The starting design is a 126-residue nanobody that sits with all three of its CDR loops against a largely helical surface of the target, a DUF6508 domain-containing protein from Neobacillus. Every interface described here is model-generated, and every effect on binding is predicted from those models rather than measured.

Target sequence: MNYKKQIDYIPYFANDKTEFCKWISGYPNYDDRLGDFINSIYETDLLKKDYLDDINGKITDKDIIKAIPTSNFELLKSILTYYVRQERFCDGIWAMAAKEKVFLKILYRLREIVGQ

Starting nanobody sequence: QVQLQESGGGLVQAGGSLTLSCAVSGLTRPAYGMGWFRQAPGKEREFVAAITKLDGYTYYTDSVKGRFTISRDNAKNTVFLQMNSLKPEDTAVYYCAASTQVGGSYRAVVLAMAYWGQGTQVTVSS

In silico complex, binder last:
Amino acid sequence: MNYKKQIDYIPYFANDKTEFCKWISGYPNYDDRLGDFINSIYETDLLKKDYLDDINGKITDKDIIKAIPTSNFELLKSILTYYVRQERFCDGIWAMAAKEKVFLKILYRLREIVGQ
Amino acid sequence: QVQLQESGGGLVQAGGSLTLSCAVSGLTRPAYGMGWFRQAPGKEREFVAAITKLDGYTYYTDSVKGRFTISRDNAKNTVFLQMNSLKPEDTAVYYCAASTQVGGSYRAVVLAMAYWGQGTQVTVSS
Repeated sequence: MNYKKQIDYIPYFANDKTEFCKWISGYPNYDDRLGDFINSIYETDLLKKDYLDDINGKITDKDIIKAIPTSNFELLKSILTYYVRQERFCDGIWAMAAKEKVFLKILYRLREIVGQ
Repeated sequence: QVQLQESGGGLVQAGGSLTLSCAVSGLTRPAYGMGWFRQAPGKEREFVAAITKLDGYTYYTDSVKGRFTISRDNAKNTVFLQMNSLKPEDTAVYYCAASTQVGGSYRAVVLAMAYWGQGTQVTVSS
């Protein structure tokens, strides 16, 4: 499986000046490129059905984020799936994951694992 | 230009069924949300059903749950509303809606609808 399309988002997430969303009447209006990134993830095998099993020993977002740099491929997929799926339950998670460099860290680790 | 074309409306007896269809053309971005709203005479337009592209999640207003089924054909950018067990209270103009805004929650999906069809009349006689 080729993940170049996703890895090529690294400069987008690394840009500290990017406005990832605007809040309109209490819900997020996401930058189109962020939405396209999320859509591109659904085109891959990176989303795991049972992702919560891999991360249920991690109590906070800080714990999950700390695991990213040393995660193997299966754990990395579960972490990515967690942040992609959480938007359904809480508006703004994708913007937080972008702004706090969570997606960036995931993509750096993905690039390391797949040898790019 | 973006166009939404509804079809499938008409007159039907109570207890009957109809299938509404809406084809969306002219979008330069994916239709991340699609749905149906309706407006009865003298009332405000109300949400009926929505479906997302990414996960295929469906949302329904309470009064139609179990009777209506929304589905979509992503390749054709077409959304369908199967309406079964129709009641006179379902009489309304039904509007197709679409959004190119990706959203995760029910509220975000419904509020992001930005493109609207002209509407198709559904009349349910007793």

Residues are numbered sequentially along each chain, not by an antibody scheme. In CDR1, Arg29 forms salt bridges with target Asp32 and Asp36, while Tyr32 hydrogen-bonds to Asp36 and rests on target Asn39. In CDR2, Lys53 hydrogen-bonds to that asparagine, and Leu54 lies against it and target Tyr42. Binder Asp55 pairs with target Arg85, and binder Tyr57 hydrogen-bonds to target Arg88. In CDR3, Gln101 meets target Asn29 and Tyr30, Val102 sits against target Tyr30, Gly35 and Trp94, Ser105 hydrogen-bonds to target Asp91, and Leu111 leans on target Tyr27. Each mutant is made from, and compared with, the best nanobody so far, called the parent.

The first mutant combines tyrosine 59 to glutamate, glutamine 101 to serine and leucine 111 to valine. Predicted affinity falls, and the starting design remains the parent. Ser101 hydrogen-bonds to target Asn29 but lacks the glutamine's bond to the backbone of target Tyr30. Glu59 gives up a faint contact with target Arg88, while Val111 still meets target Tyr27. New contacts from binder Asp55 and Arg107 do not compensate. The lost backbone bond is a plausible cost, although no single substitution can be blamed.

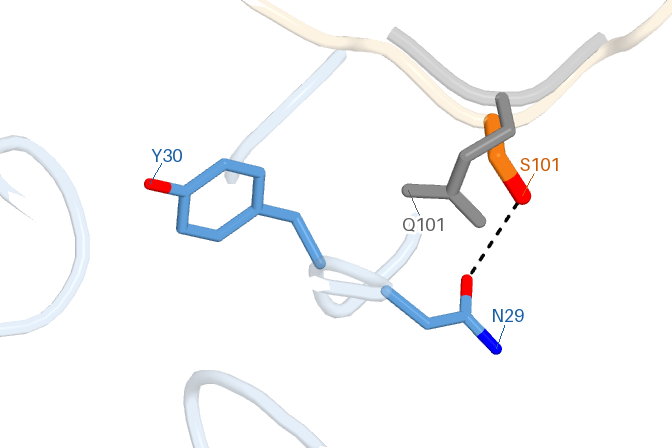
Glutamine 101 to serine, with the old side chain in gray, the new one in orange, and target Asn29 and Tyr30 in blue. The close-ups each come from a single predicted structure, whose polar contacts are dashed; the text goes by what most predictions agree on, which may be fewer bonds.

Changing arginine 29 to asparagine, glycine 104 to histidine and arginine 107 to leucine together is predicted to impair binding, and the set is dropped. Short, neutral Asn29 in the binder cannot reproduce the salt bridges to target Asp32 and Asp36, and binder Tyr32 and Lys53 also lose hydrogen bonds. His104 adds packing against target Glu87, Arg88 and Trp94, while position 107 stays marginal. The lost polar contacts may outweigh the added packing, but the effects are not separated.

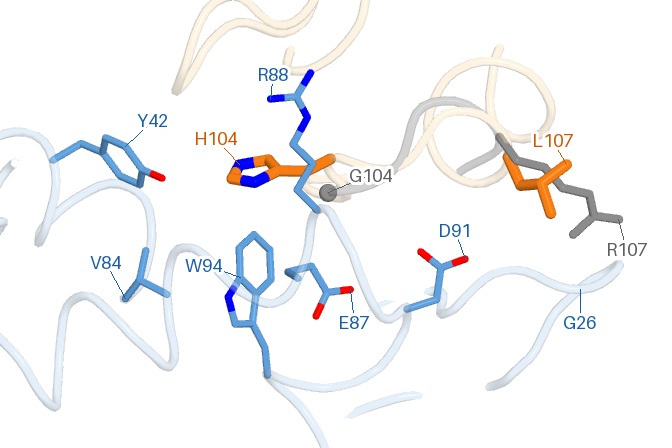
Glycine 104 to histidine and arginine 107 to leucine, with target residues including Gly26, Glu87, Arg88, Asp91 and Trp94.

With leucine 54 to tyrosine in CDR2, predicted affinity is much lower, so leucine stays. The ring keeps contact with target Tyr42 and reaches target Trp94, but leaves target Asn39. Binder Lys53 and Gln101 lose their hydrogen bonds, and binder Asp55 switches its salt bridge from target Arg85 to Arg88. Such scattered changes suggest that the larger side chain fits only by shifting the surrounding interface.

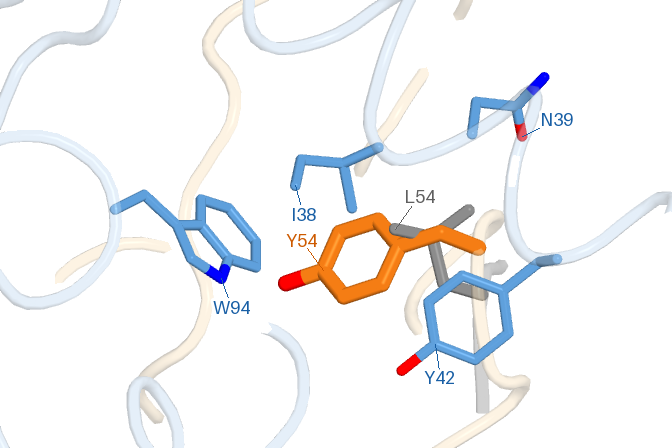
Leucine 54 to tyrosine beside target Ile38, Asn39, Tyr42 and Trp94.

The next mutant carries alanine 31 to isoleucine, valine 102 to proline and alanine 108 to serine. Predicted affinity rises, and all three pass into the new parent. Position 31 in CDR1 has no stable target contact before or after, and Ser108 only grazes the target, as the alanine does. In this model Pro102 retains just Trp94 of the valine's target partners. Binder Ala112 gains contact with target Tyr27, while binder Tyr32 loses its bond to target Asp36. These contacts do not readily explain the gain. Proline may stiffen CDR3 in a useful shape, but its contribution is not isolated.

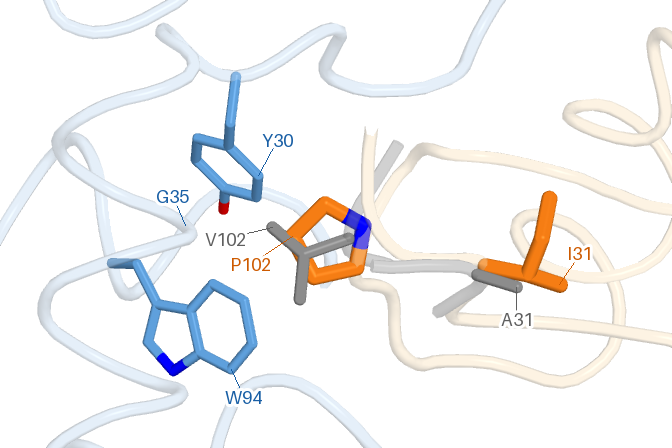
Valine 102 to proline and alanine 31 to isoleucine, with target Tyr30, Gly35 and Trp94.

Aspartate 55 to glycine, in CDR2, is expected to help and is carried forward. The substitution removes a salt bridge with target Arg85 and a hydrogen bond to target Tyr42, which glycine merely brushes. Meanwhile binder Tyr59 gains a hydrogen bond to target Arg88. The aspartate's contacts may not repay the cost of stripping water from its charge, or glycine may let the loop turn more comfortably against the target.

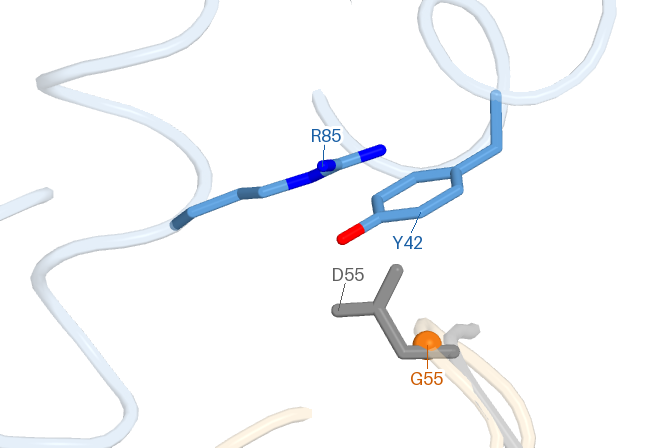
Aspartate 55 to glycine next to target Tyr42 and Arg85.

At the same position, glycine 55 to isoleucine makes predicted affinity fall sharply, and glycine is retained. The mutant cannot be placed reliably on the target, so there are no new contacts to interpret. Since glycine outperforms both aspartate and the bulky, branched isoleucine, this spot probably has little room or needs glycine's backbone freedom.

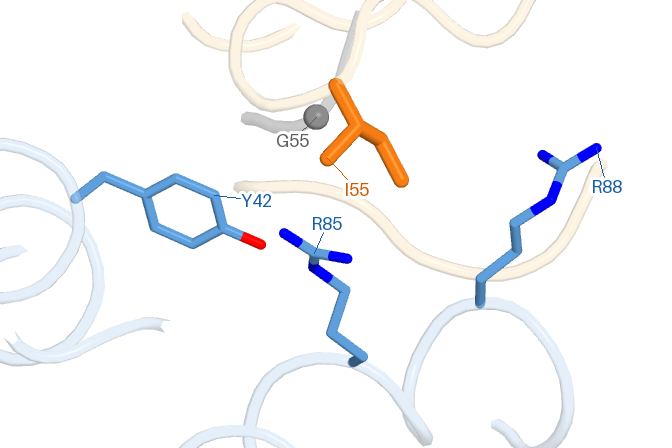
Glycine 55 to isoleucine, shown with target Tyr42, Arg85 and Arg88.

Arginine 107 to glutamine, in CDR3, leaves predicted affinity about the same, and the parent is kept. The arginine hydrogen-bonds to the backbone of Gly26 in a target loop, whereas the glutamine finds no lasting partner. That bond appears to be worth little, as is common for a long, flexible side chain at the edge of an interface.

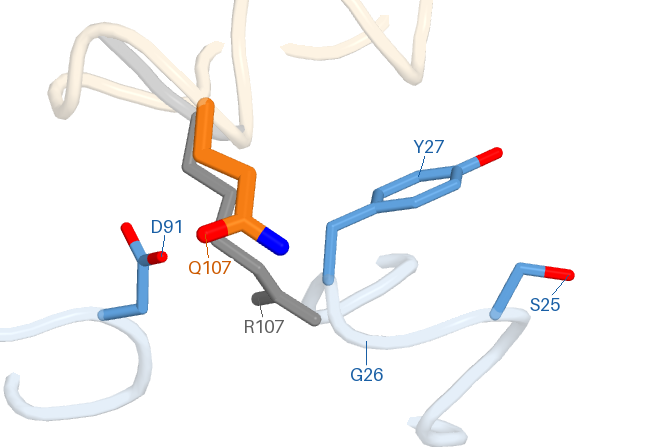
Arginine 107 to glutamine near target Ser25, Gly26, Tyr27 and Asp91.

Glycine 104 to leucine, also in CDR3, is predicted to improve binding, and this mutant becomes the parent. Glycine hardly reaches target Glu87 and Arg88, but leucine lies against both and against target Trp94. Neighboring binder Ser105 also settles onto Arg88. The tryptophan ring and the carbon stems of the charged residues offer a surface for packing, and the gain probably comes from occupying space that glycine leaves empty.

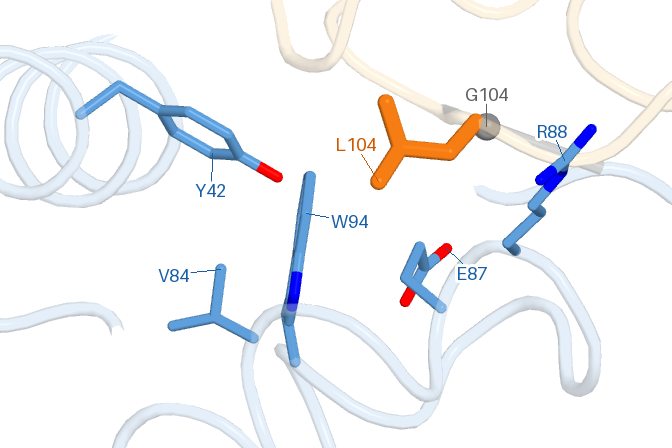
Glycine 104 to leucine among target Tyr42, Val84, Glu87, Arg88 and Trp94.

Leucine 54 to tyrosine is then made in this newer parent. It is again expected to hurt badly and is discarded. This time the tyrosine keeps both of the leucine's target partners, Asn39 and Tyr42, and adds a hydrogen bond to Asn39. The losses lie in CDR3, where contacts present in the parent disappear: Pro102 with target Gly35, Ser105 with target Arg88, and Ser108 with target Asp91. A locally attractive fit seems to come at the expense of another loop's seating.

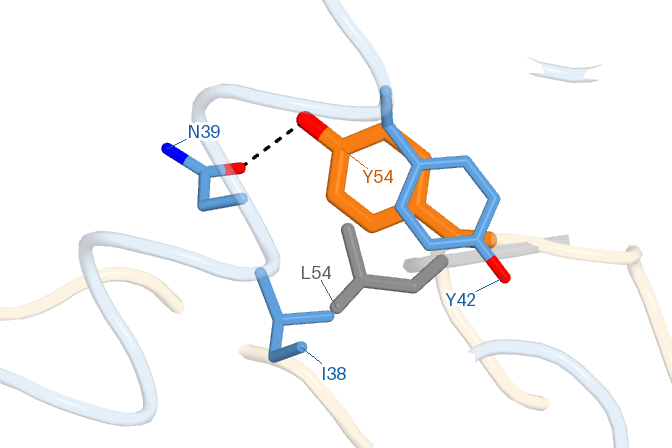
Leucine 54 to tyrosine with target Ile38, Asn39 and Tyr42.

For lysine 53 to proline, in CDR2, predicted affinity is far lower, and the lysine stays. Modelling yields no dependable arrangement of the complex, so the cause is uncertain. Proline cannot supply the lysine's hydrogen bond to target Asn39, and its ring may also distort the backbone that positions binder Leu54.

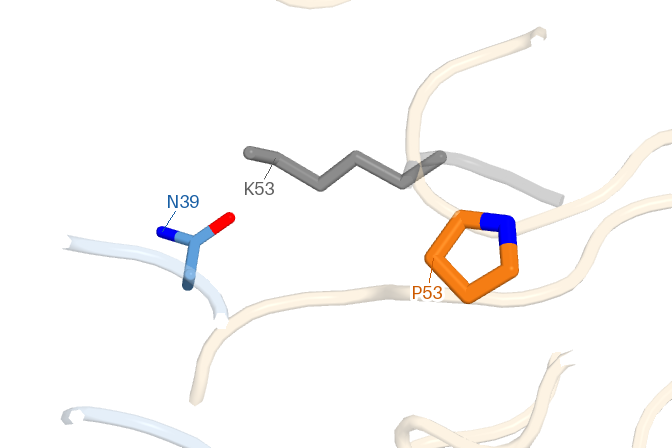
Lysine 53 to proline, shown with target Asn39.

Changing leucine 104 to asparagine has little effect on predicted affinity and is not adopted. The leucine's packing against target Glu87, Arg88 and Trp94 gives way to a hydrogen bond with the Arg88 backbone. A polar contact can apparently stand in for nonpolar packing at this CDR3 position.

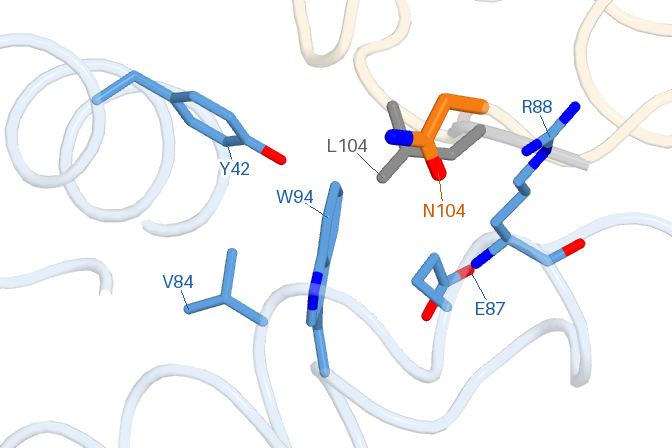
Leucine 104 to asparagine beside target Tyr42, Val84, Glu87, Arg88 and Trp94.

Further along CDR3, leucine 111 to methionine is expected neither to help nor to hurt, so the parent stands. Both side chains rest on Tyr27 in a target strand, which suggests that this ring accepts nonpolar partners of somewhat different shapes.

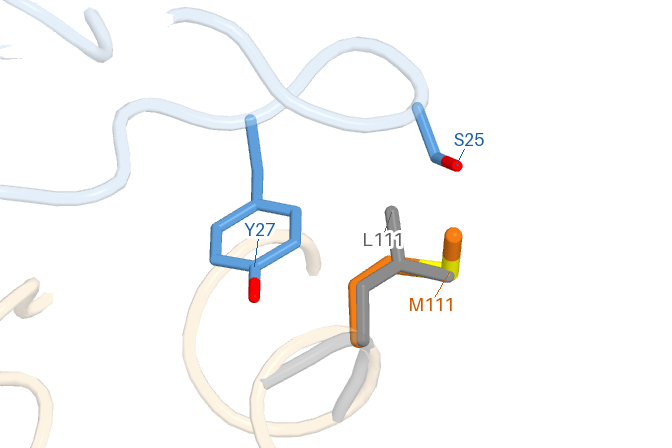
Leucine 111 to methionine next to target Ser25 and Tyr27.

With leucine 104 to methionine, predicted affinity holds roughly steady, and leucine is retained. Methionine still covers target Arg88 and Trp94 but no longer packs against target Glu87, so that contact appears dispensable.

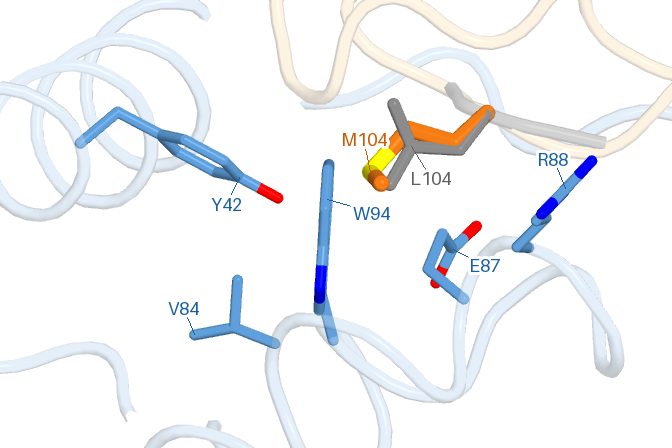
Leucine 104 to methionine with target Tyr42, Val84, Glu87, Arg88 and Trp94.

The mutant with leucine 104 to glutamine is predicted to bind about as well as the parent and does not replace it. Glutamine preserves the packing against target Glu87, Arg88 and Trp94, although binder Ser105 slips off Arg88. Leucine, asparagine, methionine and glutamine thus perform alike, implying that reaching this patch matters more than being hydrophobic.

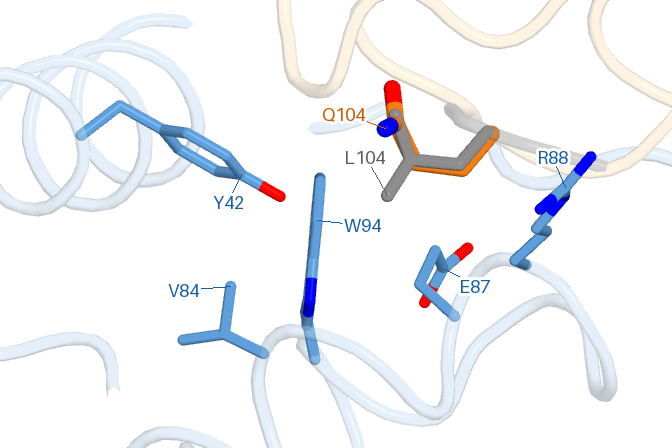
Leucine 104 to glutamine near target Tyr42, Val84, Glu87, Arg88 and Trp94.

Back in CDR2, leucine 54 to phenylalanine lowers predicted affinity and is set aside. The ring adds target Ile38 to the existing contacts with Asn39 and Tyr42, yet binder Pro102, Ser105 and Ser108 lose the same contacts as with tyrosine in this parent. Because phenylalanine has no hydroxyl, aromatic bulk is the likely shared problem, and tyrosine's extra length may account for its larger penalty.

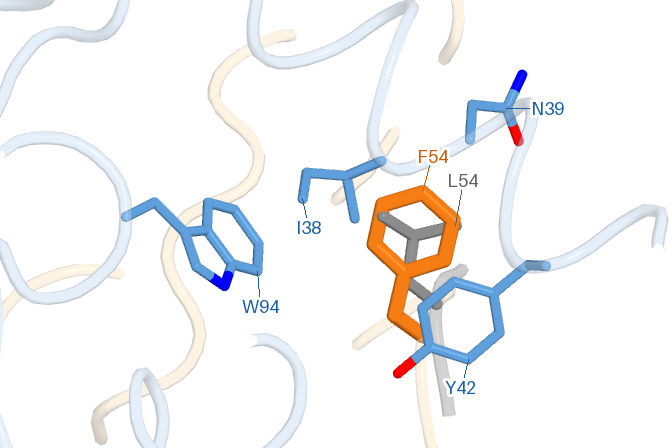
Leucine 54 to phenylalanine beside target Ile38, Asn39, Tyr42 and Trp94.

Proline 102 to arginine, in CDR3, is predicted to impair binding severely, and proline is kept. The arginine still touches target Gly35 but abandons target Tyr30 and Trp94, forming salt bridges with target Asp32 and Asp36 instead. Binder Arg29 in turn loses its hold on Asp32, and new polar contacts from binder Tyr57 and Arg107 do not make up the difference. The mutant seems to give up packing on aromatic residues only to compete for an acidic patch that is already served.

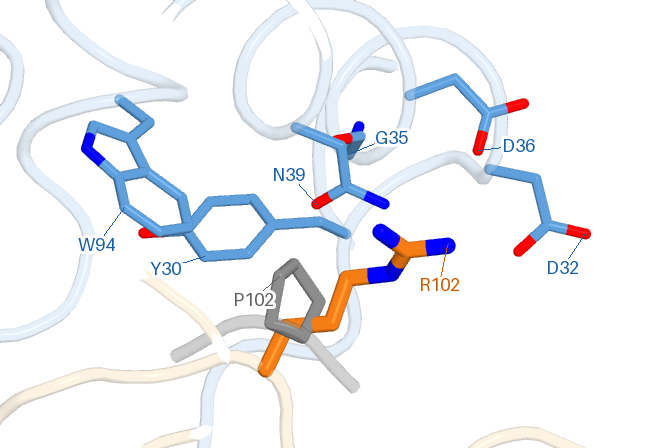
Proline 102 to arginine among target Tyr30, Asp32, Gly35, Asp36, Asn39 and Trp94.

The best design overall carries alanine 31 to isoleucine, aspartate 55 to glycine, valine 102 to proline, glycine 104 to leucine and alanine 108 to serine. Its predicted affinity is much higher than that of the starting design, and its interface is modelled with confidence.

Final nanobody sequence: QVQLQESGGGLVQAGGSLTLSCAVSGLTRPIYGMGWFRQAPGKEREFVAAITKLGGYTYYTDSVKGRFTISRDNAKNTVFLQMNSLKPEDTAVYYCAASTQPGLSYRSVVLAMAYWGQGTQVTVSS

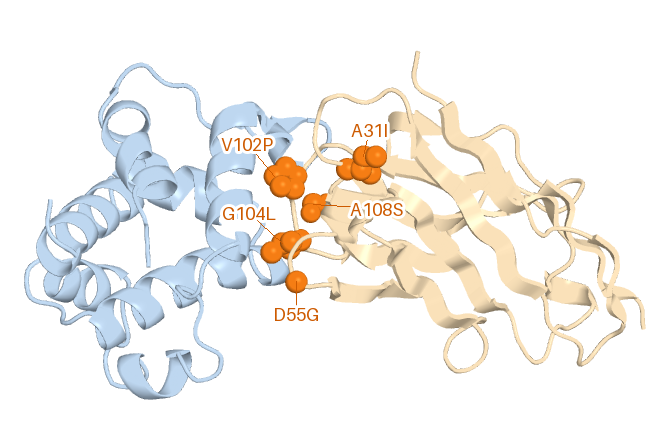
The final complex, with the target in pale blue, the binder in pale orange and the side chains that differ from the start as orange spheres.

Against this target, the predictions favor a binder that combines compact packing with well-placed polar contacts. Binder Arg29 supplies a positive charge for target Asp32 and Asp36, Lys53 donates a hydrogen bond to target Asn39, and Leu54 gives target Asn39 and Tyr42 a medium-sized aliphatic partner. Glycine is preferred at binder position 55, with binder Tyr57 and Tyr59 engaging target Arg88. In CDR3, the favored design uses Gln101 to reach the backbone of target Tyr30, a compact Pro102 against target Tyr30, Gly35 and Trp94, and the hydroxyls of Ser105 and Ser108 to bond with target Asp91. Binder position 104 benefits from a medium-sized side chain, polar or nonpolar, that reaches target Arg88. Leucine or methionine at binder position 111 suits target Tyr27, and position 107 need not be charged.

The predictions disfavor aromatic rings at binder position 54, proline at 53, aspartate or isoleucine at 55, and a competing arginine at 102. Across these models, an added salt bridge or hydrogen bond is a poor trade when the side chain making it unsettles contacts elsewhere in the interface.